# Shaping a nanobody against a DUF7253 domain-containing protein

The surface covered in this exercise, on a DUF7253 domain-containing protein, consisted of β-strands beside a short helical stretch. It offered backbone groups for hydrogen bonding and a mixture of polar, charged and hydrophobic side chains.

Target sequence: MSRFYGAIGFARQEQTAPGVYSDTIVEKDYRGELIQNMVRWDSKDSVNDDMRISNTLSIIADPYSQNHISEMRYVVWLGKKWKITSVTVERPRLKLELGGLYQ

Starting nanobody: EVQLQASGGGLVQAGGSLRLSCAASRSMYNLHELGWYRQAPGKQRELVASINNDGLIIYPDSVKGRFAISRDNAENTVYLQMNSLKPEDTAVYYCNTRDYSGREFWGQGTQVTVSS

In silico complex, binder last:
Amino acid sequence: MSRFYGAIGFARQEQTAPGVYSDTIVEKDYRGELIQNMVRWDSKDSVNDDMRISNTLSIIADPYSQNHISEMRYVVWLGKKWKITSVTVERPRLKLELGGLYQ
Amino acid sequence: EVQLQASGGGLVQAGGSLRLSCAASRSMYNLHELGWYRQAPGKQRELVASINNDGLIIYPDSVKGRFAISRDNAENTVYLQMNSLKPEDTAVYYCNTRDYSGREFWGQGTQVTVSS
């Protein structure tokens, strides 16, 4: 079981001068389920540890997340910010693919 | 002003693949978001895939795992790889972009027809 309750970071990019941009961060809390996915070994002939572990987070969406999907950047989990690499819209949920740490 | 040219559509049997291309008339560095939409007769236009400048990709559940969007900034082109096509994917496919001021630009559509 992998219940989730945590913050999701949204960044709205604003142009502060010609060619200069800054981000305004909005964090909001969401509930959902964290699913740890294991991708099978990349090569059937390889003995390398090529197993990839990726996490999928299924959150219960609210009006803010539904209207600001393109601004999503990271999920706060275990004291760290994890980058959101893709979003699948599956009403009433959003499925988020997580990658490495958010810089 | 950005002009978008979509191509690569056609007729394909169910289970087949197509690759759509969308060429932009100018550099994509100033474009915030690029994507693909489709519209079947009598239906509303719907998002198929989008990618923004930060690399965030968005799909609806109906195409996840079958379609993949990518971009080539050197060629000013966005691609949509469509695999495992179904008759329900039959539609006119449009590419679209949005700049940082919120202006949208739409390409002419390309027809995709999937026969059973």
């Amino acid at each position: 079981m992998s219940r989730f309750y945590g913050a999701i970071g949204f960044a709205r990019q604003e142009q502060t001068a010609p060619g200069v941009y800054s981000d305004t961060i909005v964090e909001k809390d969401y509930r959902g389920e964290l699913i740890q996915n294991m991708v099978r070994w990349d090569s059937k002939d390889s003995v390398n540890d090529d197993m990839r572990i990726s996490n999928t987070l299924s959150i219960i969406a609210d009006p803010y997340s539904q209207n600001h999907i393109s601004e999503m950047r990271y999920v706060v989990w275990l004291g760290k910010k994890w980058k959101i690499t893709s979003v699948t819209v599956e009403r009433p949920r959003l499925k988020l693919e997580l990658g490495g740490l958010y810089q | 002003e950005v002009q978008l040219q979509a191509s690569g559509g056609g007729l394909v049997q169910a289970g087949g693949s197509l690759r759509l291309s969308c060429a932009a008339s100018r550099s994509m560095y100033n474009l915030h978001e690029l994507g693909w939409y489709r519209q079947a007769p009598g239906k509303q236009r719907e998002l198929v895939a989008s990618i923004n400048n930060d690399g965030l990709i968005i799909y609806p559940d109906s195409v996840k795992g079958r379609f993949a969007i990518s971009r080539d900034n050197a060629e000013n082109t966005v691609y949509l790889q469509m695999n495992s096509l179904k008759p329900e994917d039959t539609a006119v496919y449009y590419c679209n972009t949005r700049d940082y001021s919120g202006r949208e630009f739409w390409g002419q559509g390309t027809q995709v027809t999937v026969s059973s």

All structures and effects described here were computed from models of the interface, and none was measured. Residues are numbered sequentially along each chain rather than by an antibody scheme. Each design was made from, and compared with, the best one so far, called the template.

## p.Ile58Pro

The starting nanobody had no reliable docking position, so its CDR2 residue Ile58 had no assignable partners. Proline there was predicted to be damaging. The pose remained uncertain, and no contact explained the result.

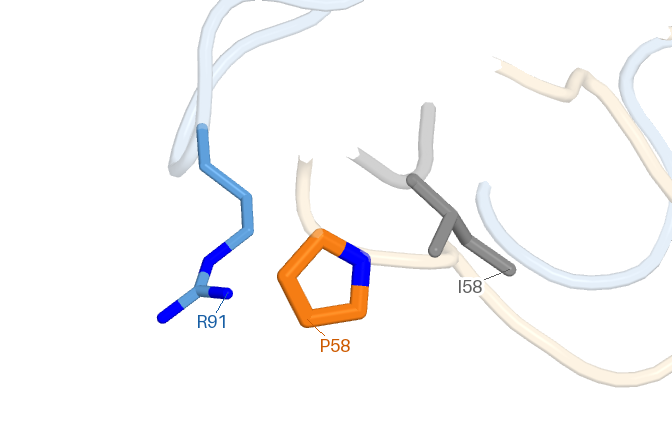
The p.Ile58Pro change near target Arg91, with the old binder laid onto the new pose, shows the old side chain in gray, the new in orange and target residues in blue. These views use one predicted model apiece and draw its polar contacts as dashes; a bond that most other predictions lack is treated as absent in the text.

## p.Glu33Ser

Glu33 in CDR1, likewise without known partners, became serine. Predicted affinity decreased. The change removed a negative charge, but the complex was too uncertain to show whether that mattered.

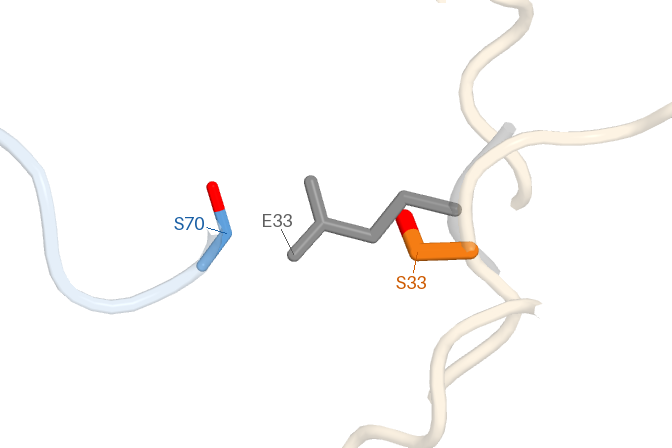
The p.Glu33Ser change is shown with target Ser70.

## p.Leu56Arg, p.Ile57Leu, p.Tyr59Arg and p.Tyr100Leu

Three CDR2 residues and Tyr100 of CDR3, none with established contacts, were replaced together. This design was predicted to bind more weakly. No dependable pose emerged, and no single change could be blamed.

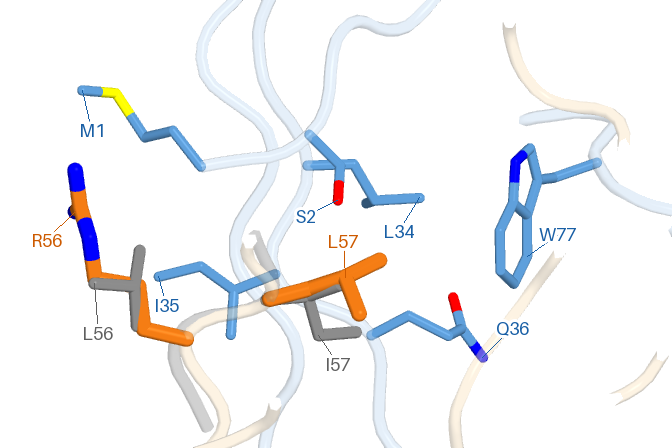
The p.Leu56Arg and p.Ile57Leu changes appear near target Leu34, Ile35, Gln36 and Trp77, with the old binder laid onto the new pose.

## p.Asn52Ala

Alanine replaced Asn52 in CDR2, whose partners were also undefined. By the model, the nanobody became less likely to bind. Its placement stayed unresolved, leaving the cause open.

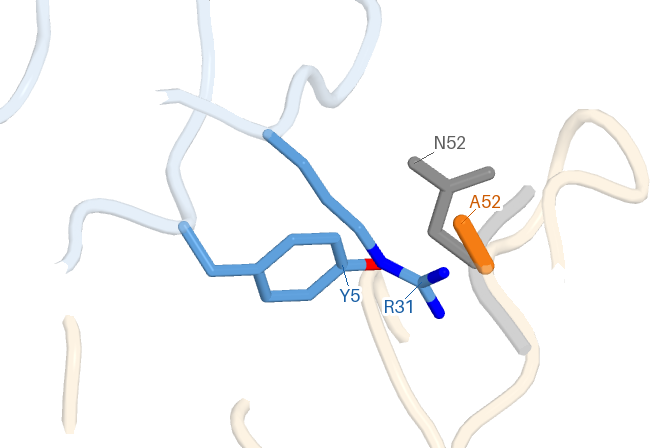
The p.Asn52Ala change appears near target Tyr5 and Arg31, with the old binder laid onto the new pose.

## p.Tyr100Asp

Tyr100, still unplaced against the target, became aspartate. Exchanging its aromatic ring for a small charged group was predicted to be damaging, again without a trustworthy structure to explain why.

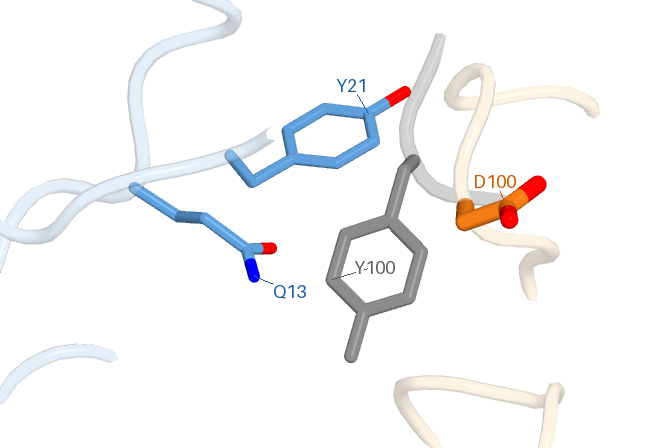
The p.Tyr100Asp change is shown with target Gln13 and Tyr21.

## p.His32Tyr

His32 in CDR1, with no assignable contacts, became tyrosine. Predicted affinity increased greatly, and this design became the template. The nanobody now docked convincingly, with Tyr32 hydrogen-bonding to target Arg73 and the backbone of target Ser70. Tyrosine's longer reach and its hydroxyl, which can both donate and accept hydrogen bonds, probably anchored the loop.

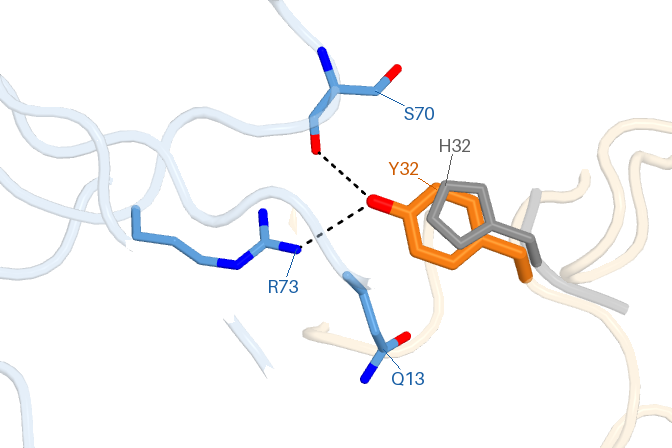
The p.His32Tyr change is shown with target Gln13, Ser70 and Arg73.

## p.Tyr32Thr

Threonine replaced Tyr32, the hydrogen-bond partner of target Ser70 and Arg73. The design was predicted to bind more weakly. Thr32 held no lasting contact, suggesting that a hydroxyl on so short a side chain could not reach those partners.

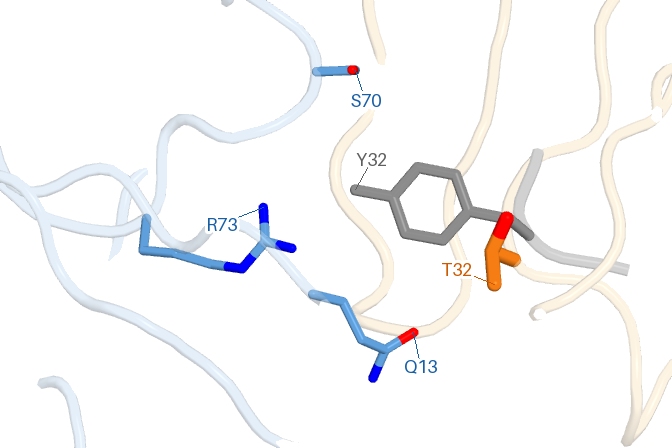
The p.Tyr32Thr change is shown with target Gln13, Ser70 and Arg73.

## p.Asp54Ser

Asp54 in CDR2 lay against target Arg73 and formed a salt bridge with it. Serine was predicted to be tolerated, with little difference either way, and the template was kept. Ser54 still rested on Arg73, but the salt bridge disappeared, as did the packing of binder Leu56 on target Thr85 and binder Ile58 on target Ser70. The charge pair apparently contributed little overall.

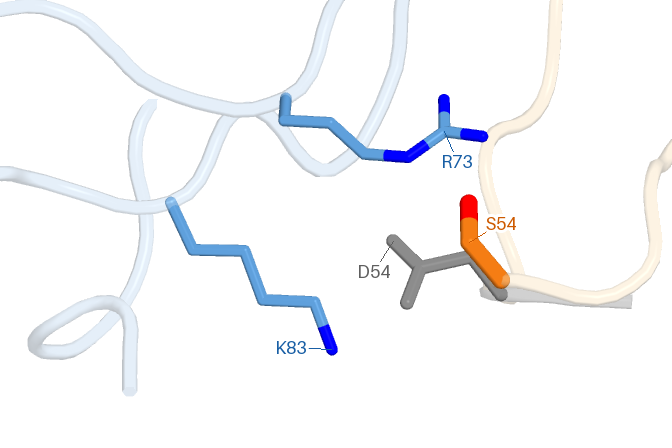
The p.Asp54Ser change is shown with target Arg73 and Lys83.

## p.Ile57Leu

Ile57 in CDR2, whose backbone hydrogen-bonded to that of target Thr85 and Val87, became leucine. The change was predicted to be strongly advantageous and joined Tyr32 in the template. Leu57 kept those bonds, packed against target Ser86 and hydrogen-bonded to it through its own backbone. Binder Lys64 also gained a hydrogen bond to Ser86. Moving the side-chain branch farther from the backbone may have let the strands fit more snugly. The same substitution had appeared in an unfavorable combination earlier, which showed how little a group reveals about each member.

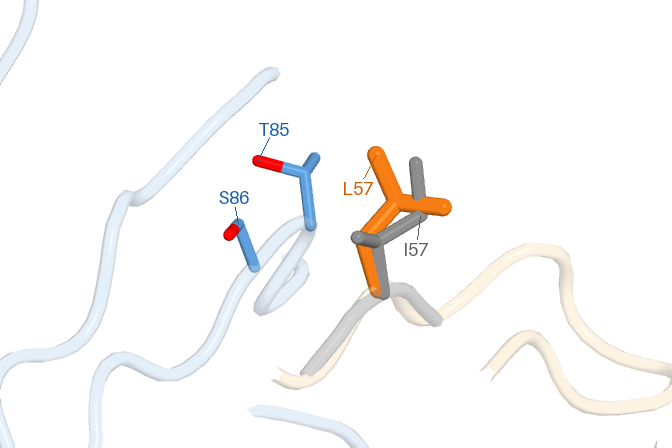
The p.Ile57Leu change is shown with target Thr85 and Ser86.

## p.Glu33Tyr

Glu33, which only grazed target Ser70, became tyrosine. Predicted affinity fell sharply. Tyr33 found no steady partner, and neighboring Tyr32 lost its hydrogen bond to target Arg73. The bulky ring may have disturbed that anchor, although the earlier result with serine suggested that glutamate itself was useful.

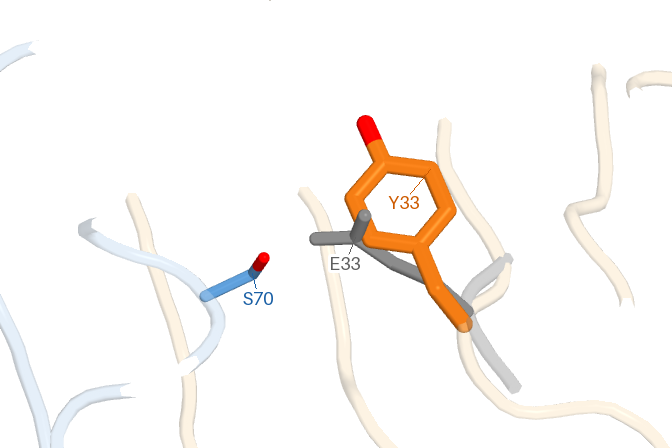
The p.Glu33Tyr change is shown with target Ser70.

## p.Ser101Phe

Ser101 in CDR3 brushed target Tyr21 and was replaced by phenylalanine. The model made this design less likely to bind. Phe101 lay against target Gln15 instead, a new contact that did not itself explain the decline.

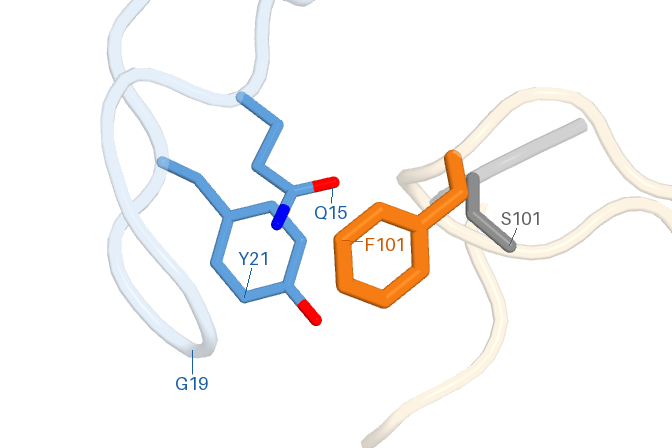
The p.Ser101Phe change is shown with target Gln15, Gly19 and Tyr21.

## p.Tyr32Ala

Tyr32, still bonded to target Arg73 and the Ser70 backbone, became alanine. Predicted affinity decreased. Like threonine, alanine made no persistent contact, consistent with a need for both reach and a polar tip.

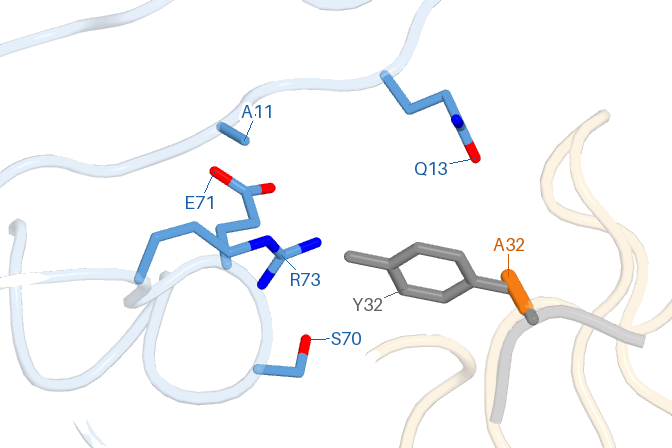
The p.Tyr32Ala change is shown with target Ala11, Gln13, Ser70, Glu71 and Arg73.

## p.Asn52Val, p.Asp54Ser, p.Ser101Gly and p.Glu104Gln

In this template, Asn52 hydrogen-bonded to the backbone of target Ser70, Asp54 rested on target Arg73, and Ser101 skimmed target Tyr21. Glu104 in CDR3 had no steady partner. With all four replaced, the design was predicted to bind more tightly and became the template.

Val52 packed against Ser70 in place of the hydrogen bond, while Ser54, Gly101 and Gln104 behaved much like their predecessors. Binder Tyr32 gained packing against target Gln13. Better packing or the removal of negative charge may have helped, but no single change could be credited.

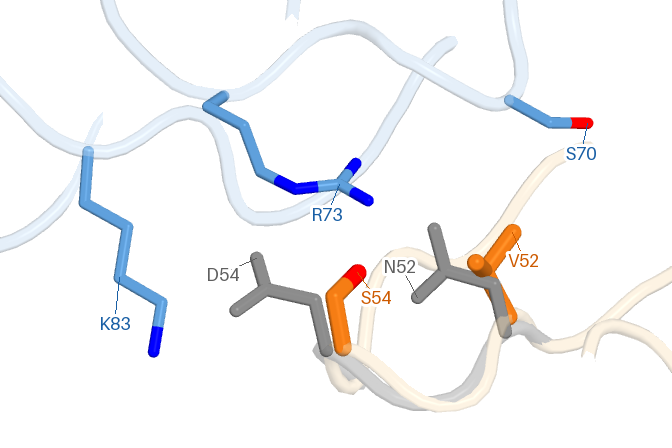
The p.Asn52Val and p.Asp54Ser changes are shown with target Ser70, Arg73 and Lys83.

## p.Leu56Asn

Leu56 in CDR2 nestled against target Ser70, Ile84, Thr85, Ser86 and Val87. Asparagine there was predicted to be severely damaging, and the model could no longer place the nanobody reliably. Asparagine is similar in size but polar, so this niche between helix and strand probably required a hydrophobic occupant.

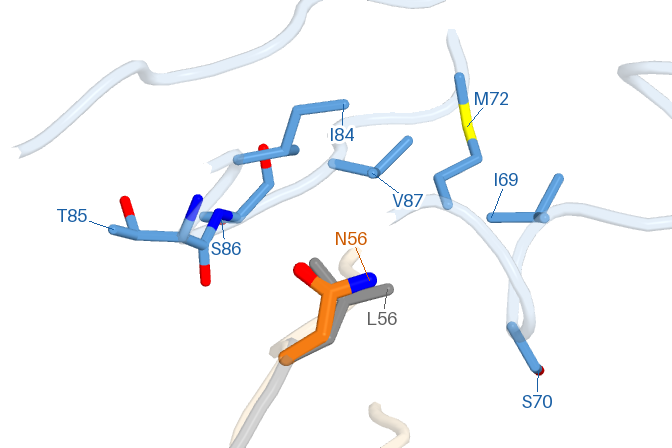
The p.Leu56Asn variant is laid onto the earlier design's pose, near target Ile69, Ser70, Met72 and Ile84 through Val87.

## p.Asp99Thr

Asp99 in CDR3, which had no regular contact with the target, became threonine. Predicted affinity was essentially unchanged, and the template was kept. Thr99 also stayed clear of the target, which probably explained the indifference.

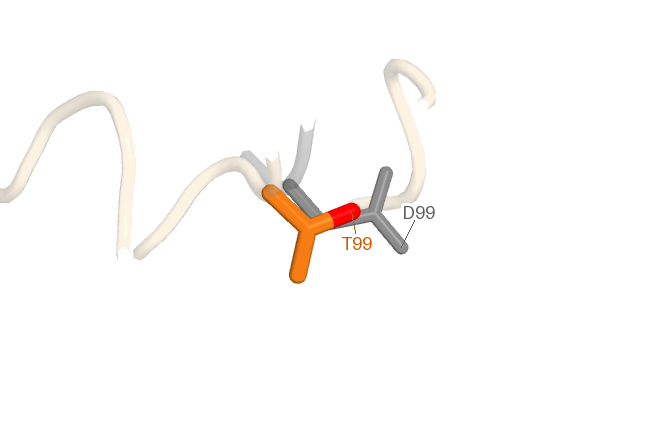
The p.Asp99Thr change is shown, with no target residue close enough to draw.

## p.Tyr32Trp, p.Leu57Gln, p.Tyr59Met and p.Tyr100Ile

Binder Tyr32 engaged target Gln13, Ser70 and Arg73, while Leu57 engaged Thr85 through Val87. Binder Tyr59 paired its backbone with target Val87 and Val89, and Tyr100 lay against Gln13 and Tyr21. Replacing all four gave a design predicted to bind more weakly.

Trp32 only grazed target Ser70, Glu71 and Arg73. Gln57 and Met59 preserved the backbone pairing, but Gln57 lost the Ser86 contacts, and Ile100 touched only Gln13. Hydrogen bonds from binder Glu33 to target Ser70 and binder Lys64 to target Ser86 also vanished. Strand pairing alone seemed unable to compensate, though the individual costs could not be separated.

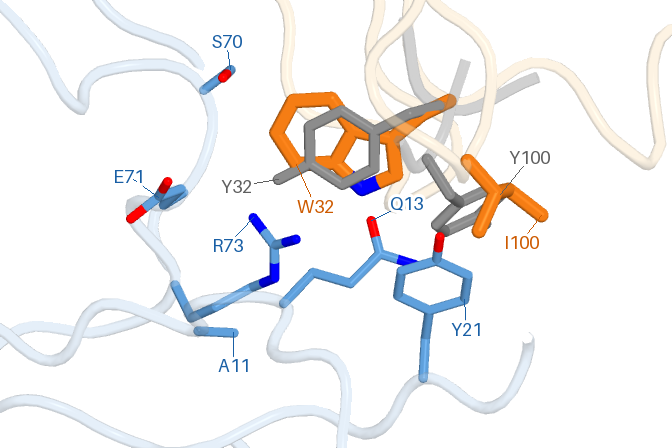
The p.Tyr32Trp and p.Tyr100Ile changes are shown with target Ala11, Gln13, Tyr21, Ser70, Glu71 and Arg73.

## The final design

The best design carried p.His32Tyr, p.Asn52Val, p.Asp54Ser, p.Ile57Leu, p.Ser101Gly and p.Glu104Gln. It was predicted to bind far more tightly than the starting nanobody, with a confidently modelled interface.

Final nanobody: EVQLQASGGGLVQAGGSLRLSCAASRSMYNLYELGWYRQAPGKQRELVASIVNSGLLIYPDSVKGRFAISRDNAENTVYLQMNSLKPEDTAVYYCNTRDYGGRQFWGQGTQVTVSS

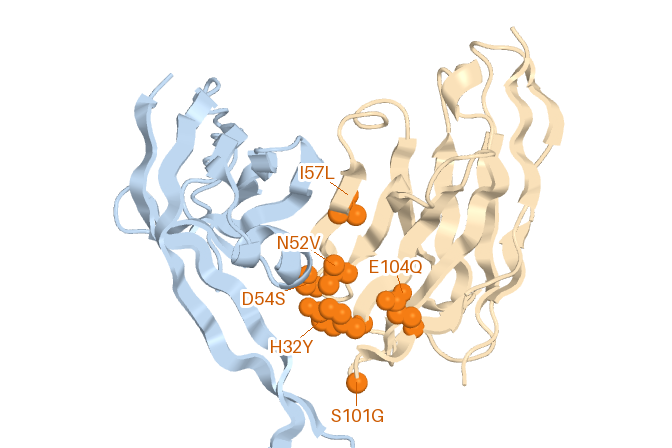
The whole final complex shows the target in pale blue, the binder in pale orange and the side chains that differ from the start as orange spheres.

## What this target wants from a binder

The predictions favored backbone pairing with target Thr85, Val87 and Val89 through binder Leu57, Tyr59 and framework Asp61, although Asp61 sat near the like-charged target Glu90. Leucine suited position 57 better than isoleucine, and framework Lys64 added contacts with target Ser86 and Thr88.

Near the helix, the predictions favored hydrophobic leucine at binder position 56 and tyrosine at 32, whose hydroxyl could reach target Ser70 and Arg73. Binder Glu33, Val52 and Ile58 completed the contacts around Ser70, while Tyr100 covered target Gln13 and Tyr21. Binder positions 54 and 99 did not appear to need their negative charges.

The models argued against short side chains at binder position 32, a polar one at 56, and bulky aromatics at 33 or 101. With less structural support, they also disfavored serine at 33, alanine at 52, proline at 58 and aspartate at 100.